# A nanobody against a fungal replication factor A protein 3

A leucine on a loop of replication factor A protein 3, from the fungal family Marasmiaceae, offers a binder both a nonpolar side chain and a backbone open to hydrogen bonding. Nearby lie an aspartate and a glutamate. The binder here is a nanobody of 120 residues.

Target, possibly a single domain of the protein: MDDKSPPVNSSMLPKFLGKKVRLTCKVINVNEQASRATVQASDGGDVVVQFYGDLEIKNTFIEVVGTVVDETTIKHEATINLGDELGM

Starting nanobody: QVQLQESGGGLVQPGGSLRLSCAASGSISSNNSMGWYRQTPGNQRELVATILNDGDAAYADSLKGRFTISRENAENTVYLQMNSLKPEDTAIYYCKYLGVSSSGKPSRYWGQGTQVTVSS

Folding the sequences together gives this model.
């Protein structure tokens, strides 16, 4: 039913605190030393994705699965690389 | 409806340690996160660490292992243990609370900030 990770944008994150979500986003900045990426969600808001280990980011556009730990922060669980150009 | 009381800041030498605490009172949601952001002059607040009510935590500096966040839910208090402090950790540290009600309504509160200064 909804035990899958629901798709969200940045404005929805506070409502999903503590829940696993899916975020389609554009990678803006990667800080490998901090294991962190700043990404831009479909509604234009910035989200921090915190990794624990290898980031495995290969494309500009990705889908992140993770747990919402703050209103602008997702604790990473999985990445799906979507390509360097979405049909925009 | 939520009040945050921060403590534990101050002046410390490089390599030293501090423990920050933040106690929340008032209308505390069972689904919440608490943590710290820090801010230097001329810059935006940046995440330091946050912890969910169930203990799941995220860190801005997790690979270095210098900071540890923990919480005591009976007292609605979170702690940030800051070890091996460096001059670049000098900032105002703000406690943040985010709660989500049973109806899904989020509410957010900030503390007044506590100064941490790392200098010889």
């Amino acid at each position: 039913m909804d035990d899958k990770s629901p798709p969200v944008n940045s404005s929805m994150l506070p409502k999903f605190l503590g829940k696993k979500v899916r975020l389609t986003c554009k990678v803006i900045n990667v800080n490998e030393q901090a294991s962190r990426a700043t990404v831009q969600a479909s509604d234009g808001g910035d989200v921090v994705v915190q990794f624990y280990g290898d980031l495995e980011i290969k494309n500009t556009f990705i889908e992140v699965v993770g747990t919402v730990v703050d209103e602008t922060t997702i604790k990473h669980e999985a990445t799906i690389n979507l390509g360097d150009e979405l049909g925009m | 409806q939520v009040q945050l009381q921060e403590s534990g800041g101050g002046l410390v030498q490089p390599g030293g340690s501090l423990r920050l605490s933040c106690a929340a009172s008032g209308s505390i949601s069972s689904n919440n996160s608490m943590g710290w952001y820090r801010q230097t002059p001329g810059n935006q607040r940046e995440l330091v660490a946050t912890i969910l009510n169930d203990g799941d935590a995220a860190y801005a500096d997790s690979l270095k292992g210098r900071f540890t966040i923990s919480r005591e839910n009976a007292e609605n208090t979170v702690y940030l243990q800051m070890n091996s402090l460096k001059p670049e950790d000098t900032a105002i540290y703000y406690c943040k609370y985010l709660g989500v009600s049973s109806s899904g309504k989020p509410s957010r509160y900030w503390g007044q900030g506590t100064q941490v200064t790392v200098s010889s």

All structures and binding outcomes here are computed, and none has been tested by experiment. Numbering is sequential along each chain. Each variant is made from the best design so far, the incumbent, and compared with it.

## CDR3 and CDR1 at the acidic pair and the leucine loop

With K96H, the predicted affinity of the binder for the target falls sharply. In CDR3, K96 forms salt bridges with the target's D70 and E71, whereas the variant has no reliable pose. Histidine is shorter and mostly uncharged, so it probably cannot serve both carboxylates. K96 stays.

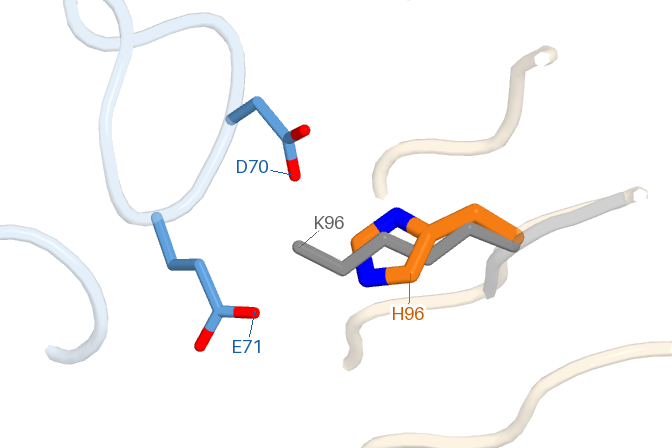
K96H laid onto the incumbent's pose beside D70 and E71, with the old side chain gray, the new one orange and target residues blue. In every panel, a dashed line is a polar contact in that particular model; the text counts only contacts that most of the models share.

With N32G/L98G in place, the binder is expected to bind much worse, and the pair is dropped. N32 in CDR1 only grazes the target's L17, while L98 in CDR3 rests against the target's L17, D70 and E71. No dependable pose remains. Removing the leucine plausibly leaves a cavity, though either glycine could also loosen its loop.

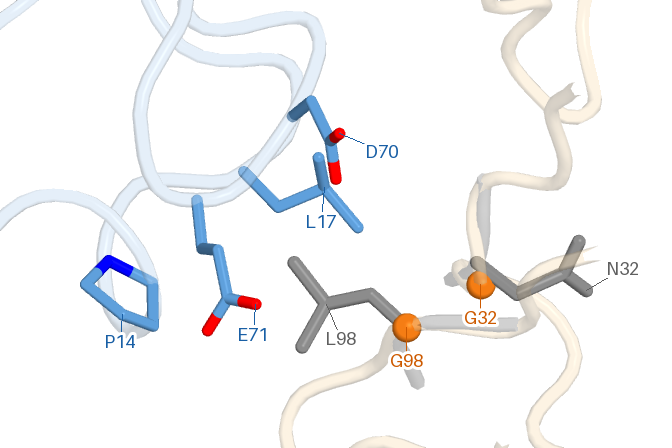
N32G/L98G laid onto the incumbent's pose, with target residues P14, L17, D70 and E71.

The N32S/G104S variant is judged a worse binder than the incumbent in the prediction, and is set aside. N32 brushes the target's L17 and G104, in CDR3, brushes the target's K15. Such faint contacts do not explain why the variant's pose becomes uncertain.

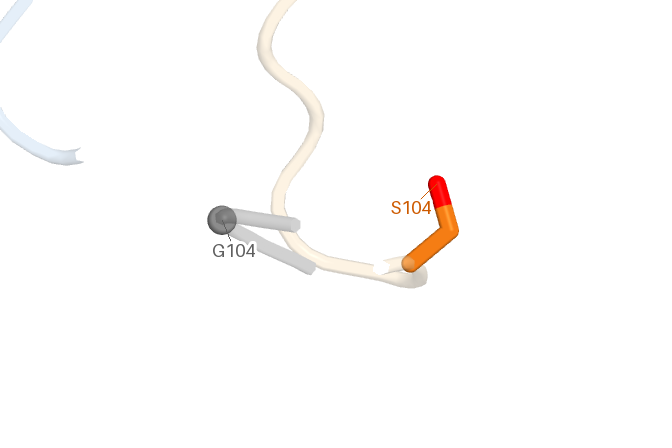
G104S laid onto the incumbent's pose, with no target residue near enough to be drawn.

## CDR2 along the target's strands

What Y59R produces is tighter predicted binding, and it becomes the incumbent. Tyrosine and arginine both hydrogen-bond to the target's Q50 through their backbone. Elsewhere, the backbone of framework residue L47 gains a hydrogen bond to the target's R36, and the binder's A58 leaves the target's V69. The benefit may come from a small shift in how the binder sits.

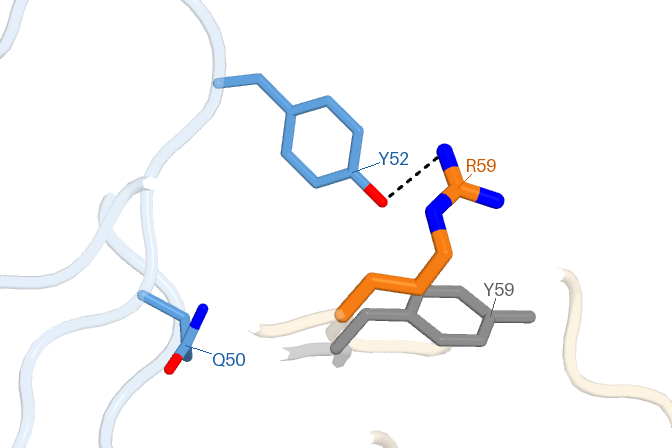
Y59R with target residues Q50 and Y52.

As a result of R59I, predicted affinity holds about level, and R59 is retained. The backbone hydrogen bond moves from the target's Q50 to its Y52. The binder's D61 and K64 also settle against Y52, and its A58 returns to the target's V69. Since isoleucine does as well as arginine, positive charge seems unnecessary here.

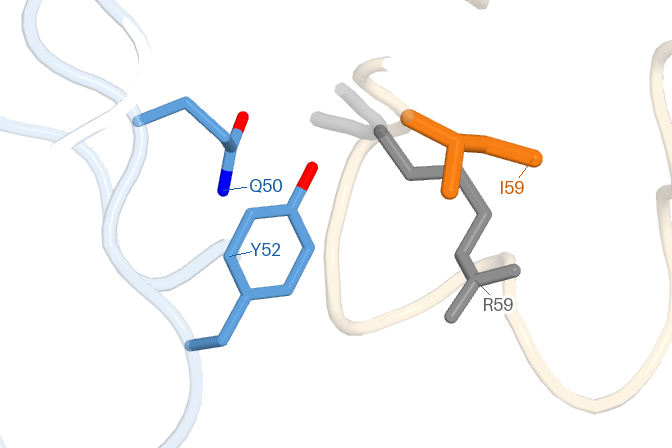
R59I with target residues Q50 and Y52.

With L52F, the modelled affinity drops steeply, so the mutation is discarded. The binder's L52 nestles against the target's L17, G18 and V69, joining the leucine loop to a strand. Phenylalanine yields no trustworthy pose, perhaps because its rigid ring is too large for that space.

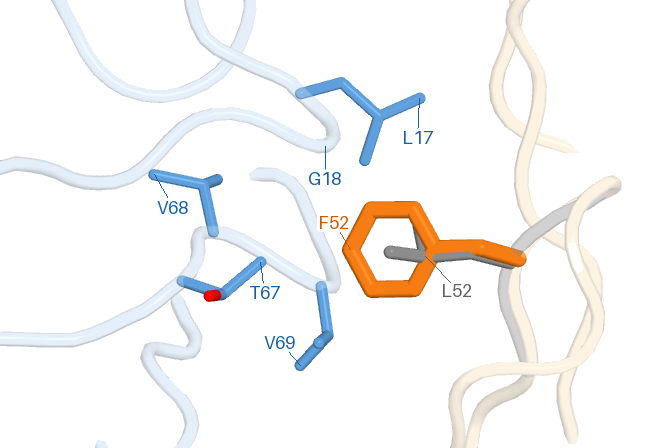
L52F laid onto the incumbent's pose, with target residues L17, G18, T67, V68 and V69.

## The rim of the acidic pair

With R108L in place, the binder is predicted to bind about as well as before, and the incumbent stands. R108 in CDR3 lies against the target's E71 and forms a salt bridge with it. Leucine keeps only the packing. This bridge appears dispensable, possibly because the binder's K96 already pairs with E71.

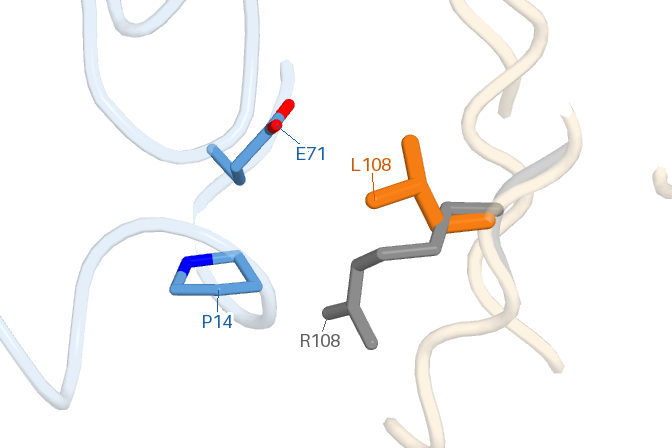
R108L with target residues P14 and E71.

## Around the target's L17 and V69

Set against the incumbent, the L52M variant is predicted to bind worse and is not kept. Methionine still touches the target's L17 and G18 but loses V69, while the backbone of the binder's R59 gains a hydrogen bond to the target's Y52. Together with the phenylalanine result, this suggests that the space needs leucine's compact, branched shape as well as its hydrophobicity.

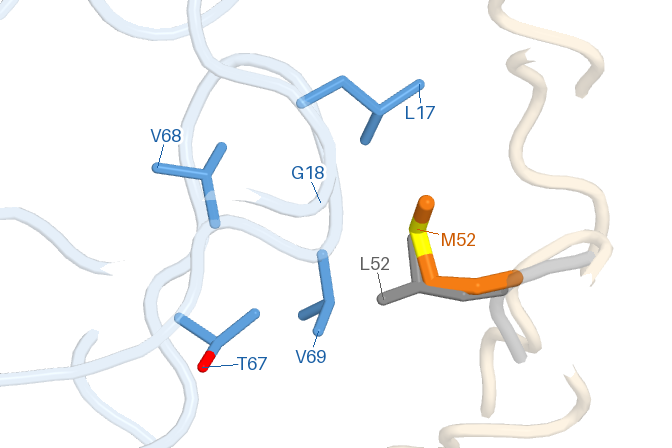
L52M with target residues L17, G18, T67, V68 and V69.

What N31S/S33N produces is far weaker predicted binding, and neither mutation goes forward. In CDR1, N31 hydrogen-bonds to the backbone of the target's L17, while S33 sits against L17 and hydrogen-bonds to the backbone of the target's V69. The swap leaves no credible pose. Bonds to a backbone demand exact reach, so serine may be too short at 31, asparagine too bulky at 33, or both.

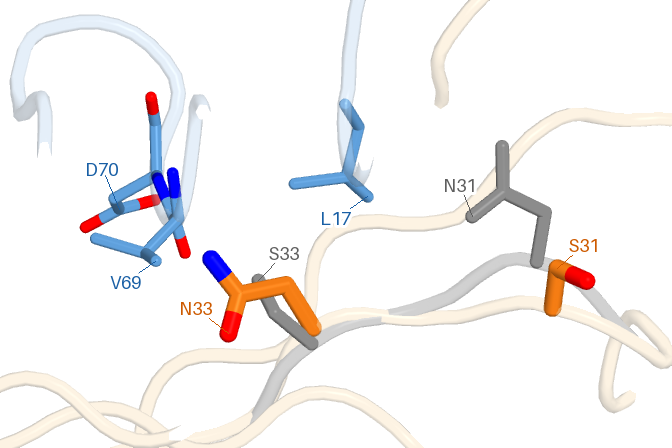
N31S/S33N laid onto the incumbent's pose, with target residues L17, V69 and D70.

As a result of A58N, computed affinity decreases, and alanine stays. In the incumbent, this CDR2 residue touches only the target's Q50. Asparagine also reaches the target's V69 and K75 and hydrogen-bonds to its Y52, but the binder's T50 and L52 both lose their packing on V69. The polar newcomer seems to disturb better contacts than it adds.

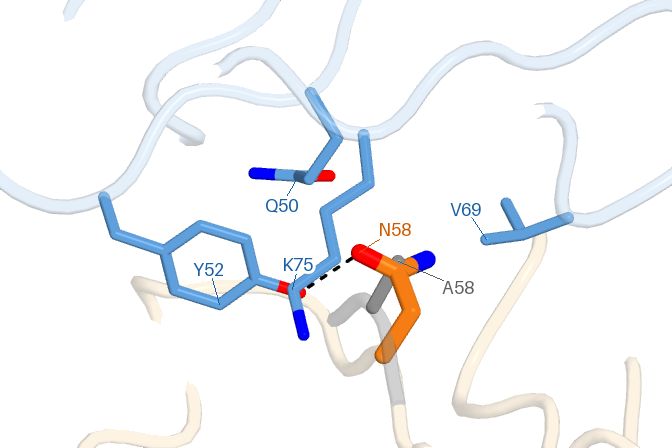
A58N with target residues Q50, Y52, V69 and K75.

With A58I/L98F, predicted affinity rises, and this variant takes over as incumbent. Like asparagine, I58 extends from the target's Q50 to its V69 and K75, but it is nonpolar and its neighbours keep their contacts. In CDR3, F98 retains the target's L17 and E71, gives up D70 and gains P14, which the binder's P106 no longer touches. Broader hydrophobic packing may explain the gain, but neither mutation is tested alone.

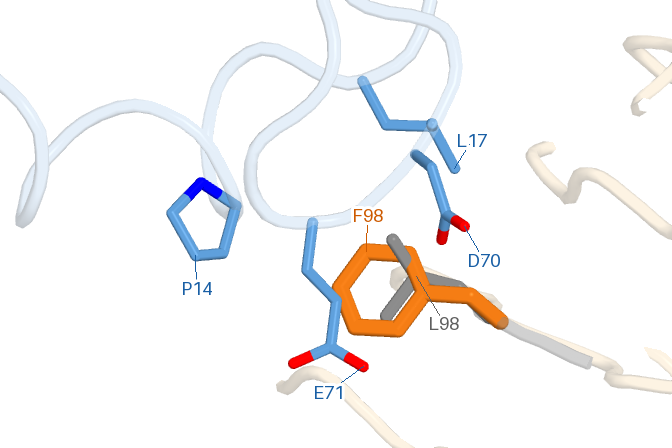
L98F with target residues P14, L17, D70 and E71.

## Hydrogen bonds involving the backbone in CDR2 and CDR1

With A57M in place, the binder is expected to bind far worse, so A57 remains. This CDR2 alanine engages the target's K75 only through a backbone hydrogen bond, which methionine could in principle also make. Yet the variant finds no convincing pose. The contacts leave this unexplained, although a long side chain might distort the loop.

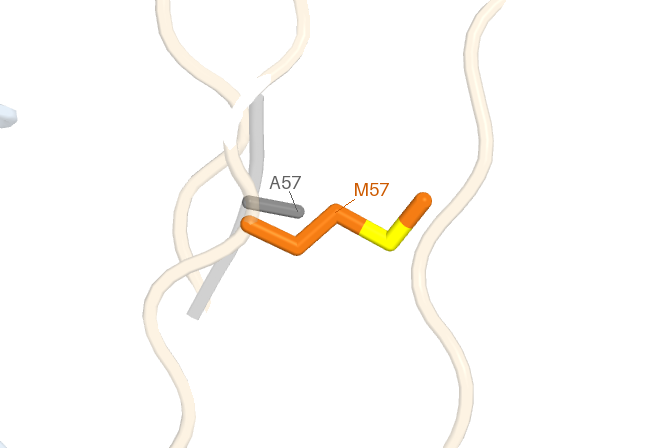
A57M laid onto the incumbent's pose, with no target residue close enough to appear.

The N31I variant is modelled as a much poorer binder than the incumbent and is rejected. The isoleucine side chain cannot make N31's hydrogen bond to the backbone of the target's L17, and no firm pose emerges. As a single mutation, it shows that position 31 matters in its own right, probably through that bond.

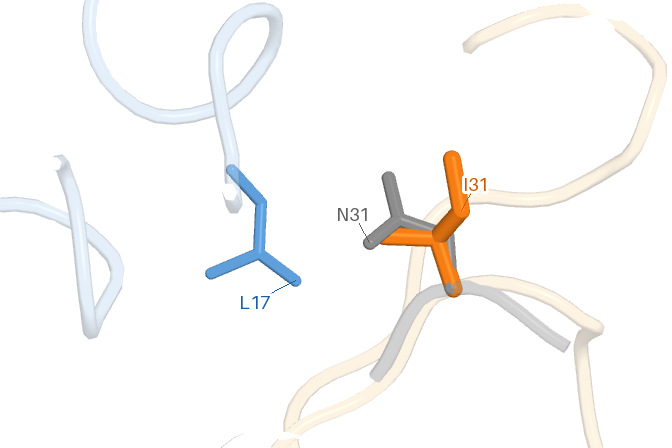
N31I laid onto the incumbent's pose beside target residue L17.

What N31D/S33A produces is much weaker binding in the model, and the incumbent is unchanged. Aspartate resembles asparagine in shape but cannot donate a hydrogen bond to the target's L17 backbone. Alanine lacks the hydroxyl with which the binder's S33 reaches the target's V69 backbone. Either change could account for the absence of a reliable pose.

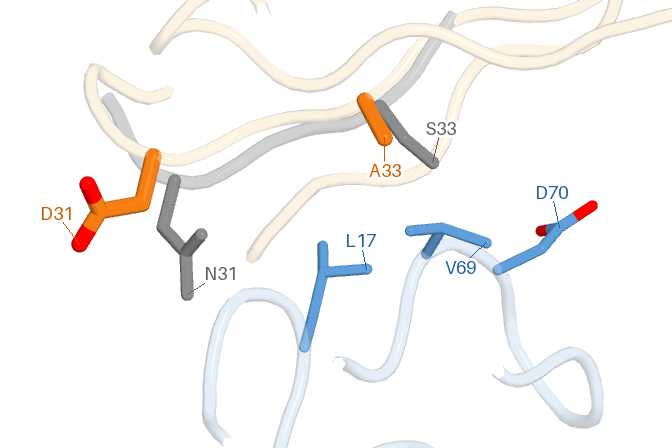
N31D/S33A laid onto the incumbent's pose, with target residues L17, V69 and D70.

## The flanks of the site

As a result of P106T, predicted affinity increases, and the variant becomes the incumbent. P106 in CDR3 has had no steady contact with the target since A58I/L98F. Threonine packs against the target's P14, which the binder's F98 also touches. Replacing the rigid proline may let the loop close in beside the phenylalanine.

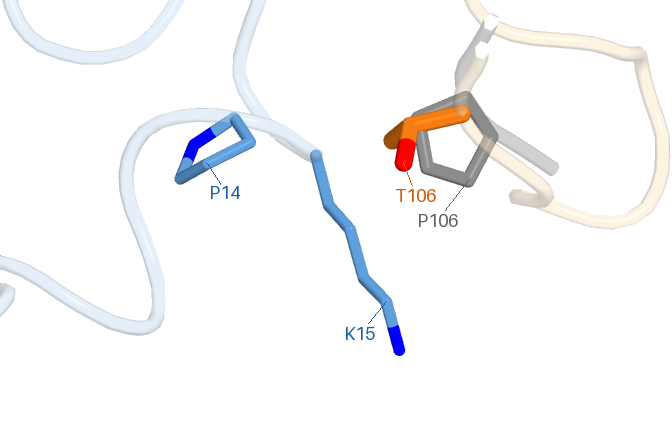
P106T with target residues P14 and K15.

With N31G/R108N, the computed affinity falls a long way, and the pair is not adopted. G31 loses the hydrogen bond to the target's L17 and merely skims it. N108 loses the salt bridge to the target's E71 and scarcely reaches it. The binder's K96 also stops packing against the target's D70, although its A57 gains a backbone hydrogen bond to the target's Y52. The earlier single mutations make position 31 the likelier cause, but N108 also gives up packing that leucine preserved.

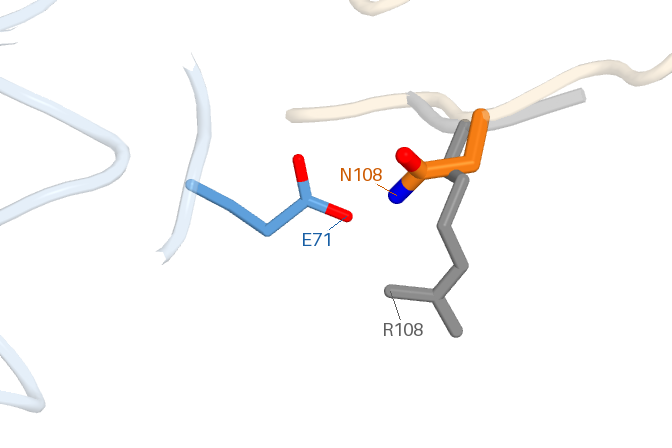
R108N beside target residue E71.

## What this target wants from a binder

The best design carries A58I/Y59R/L98F/P106T. It is predicted to bind far better than the starting nanobody, with moderate confidence in the modelled interface.

Final nanobody: QVQLQESGGGLVQPGGSLRLSCAASGSISSNNSMGWYRQTPGNQRELVATILNDGDAIRADSLKGRFTISRENAENTVYLQMNSLKPEDTAIYYCKYFGVSSSGKTSRYWGQGTQVTVSS

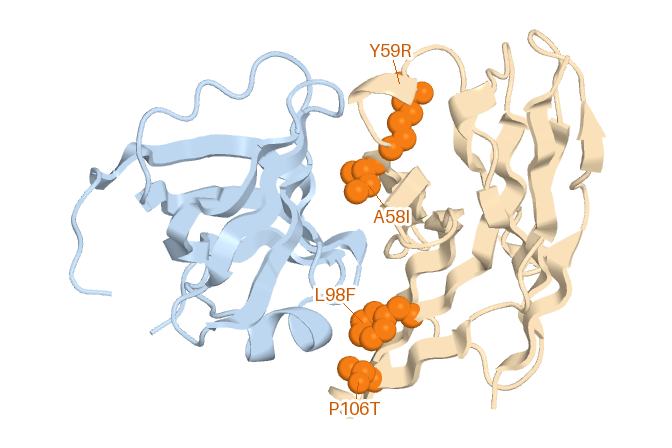
The final complex, with the target pale blue, the binder pale orange and the side chains that differ from the start as orange spheres.

The predictions favor a close nonpolar fit over the target's P14, L17 and V69. On the binder, that means leucine at 52, isoleucine at 58 together with phenylalanine at 98, and threonine at 106. Beside this patch they favor small hydrogen-bond donors for the target's backbone: asparagine at 31 and, on evidence from paired mutations only, serine at 33.

At the target's D70 and E71, the predictions favor lysine at binder position 96, whereas 108 accepts arginine or leucine. Position 59 bonds through its backbone and accepts arginine or isoleucine. The final model also holds a salt bridge from the binder's D56 to the target's K75 and a hydrogen bond from its Y37 to the target's D70, though neither is probed by mutation.

The binder changes to avoid, by these predictions, are histidine at 96, phenylalanine or methionine at 52, methionine at 57, asparagine at 58 and replacement of N31. The pairs N32G/L98G and N32S/G104S are also disfavored. An added contact seems most useful when it leaves the existing hold on the target's L17 and V69 intact.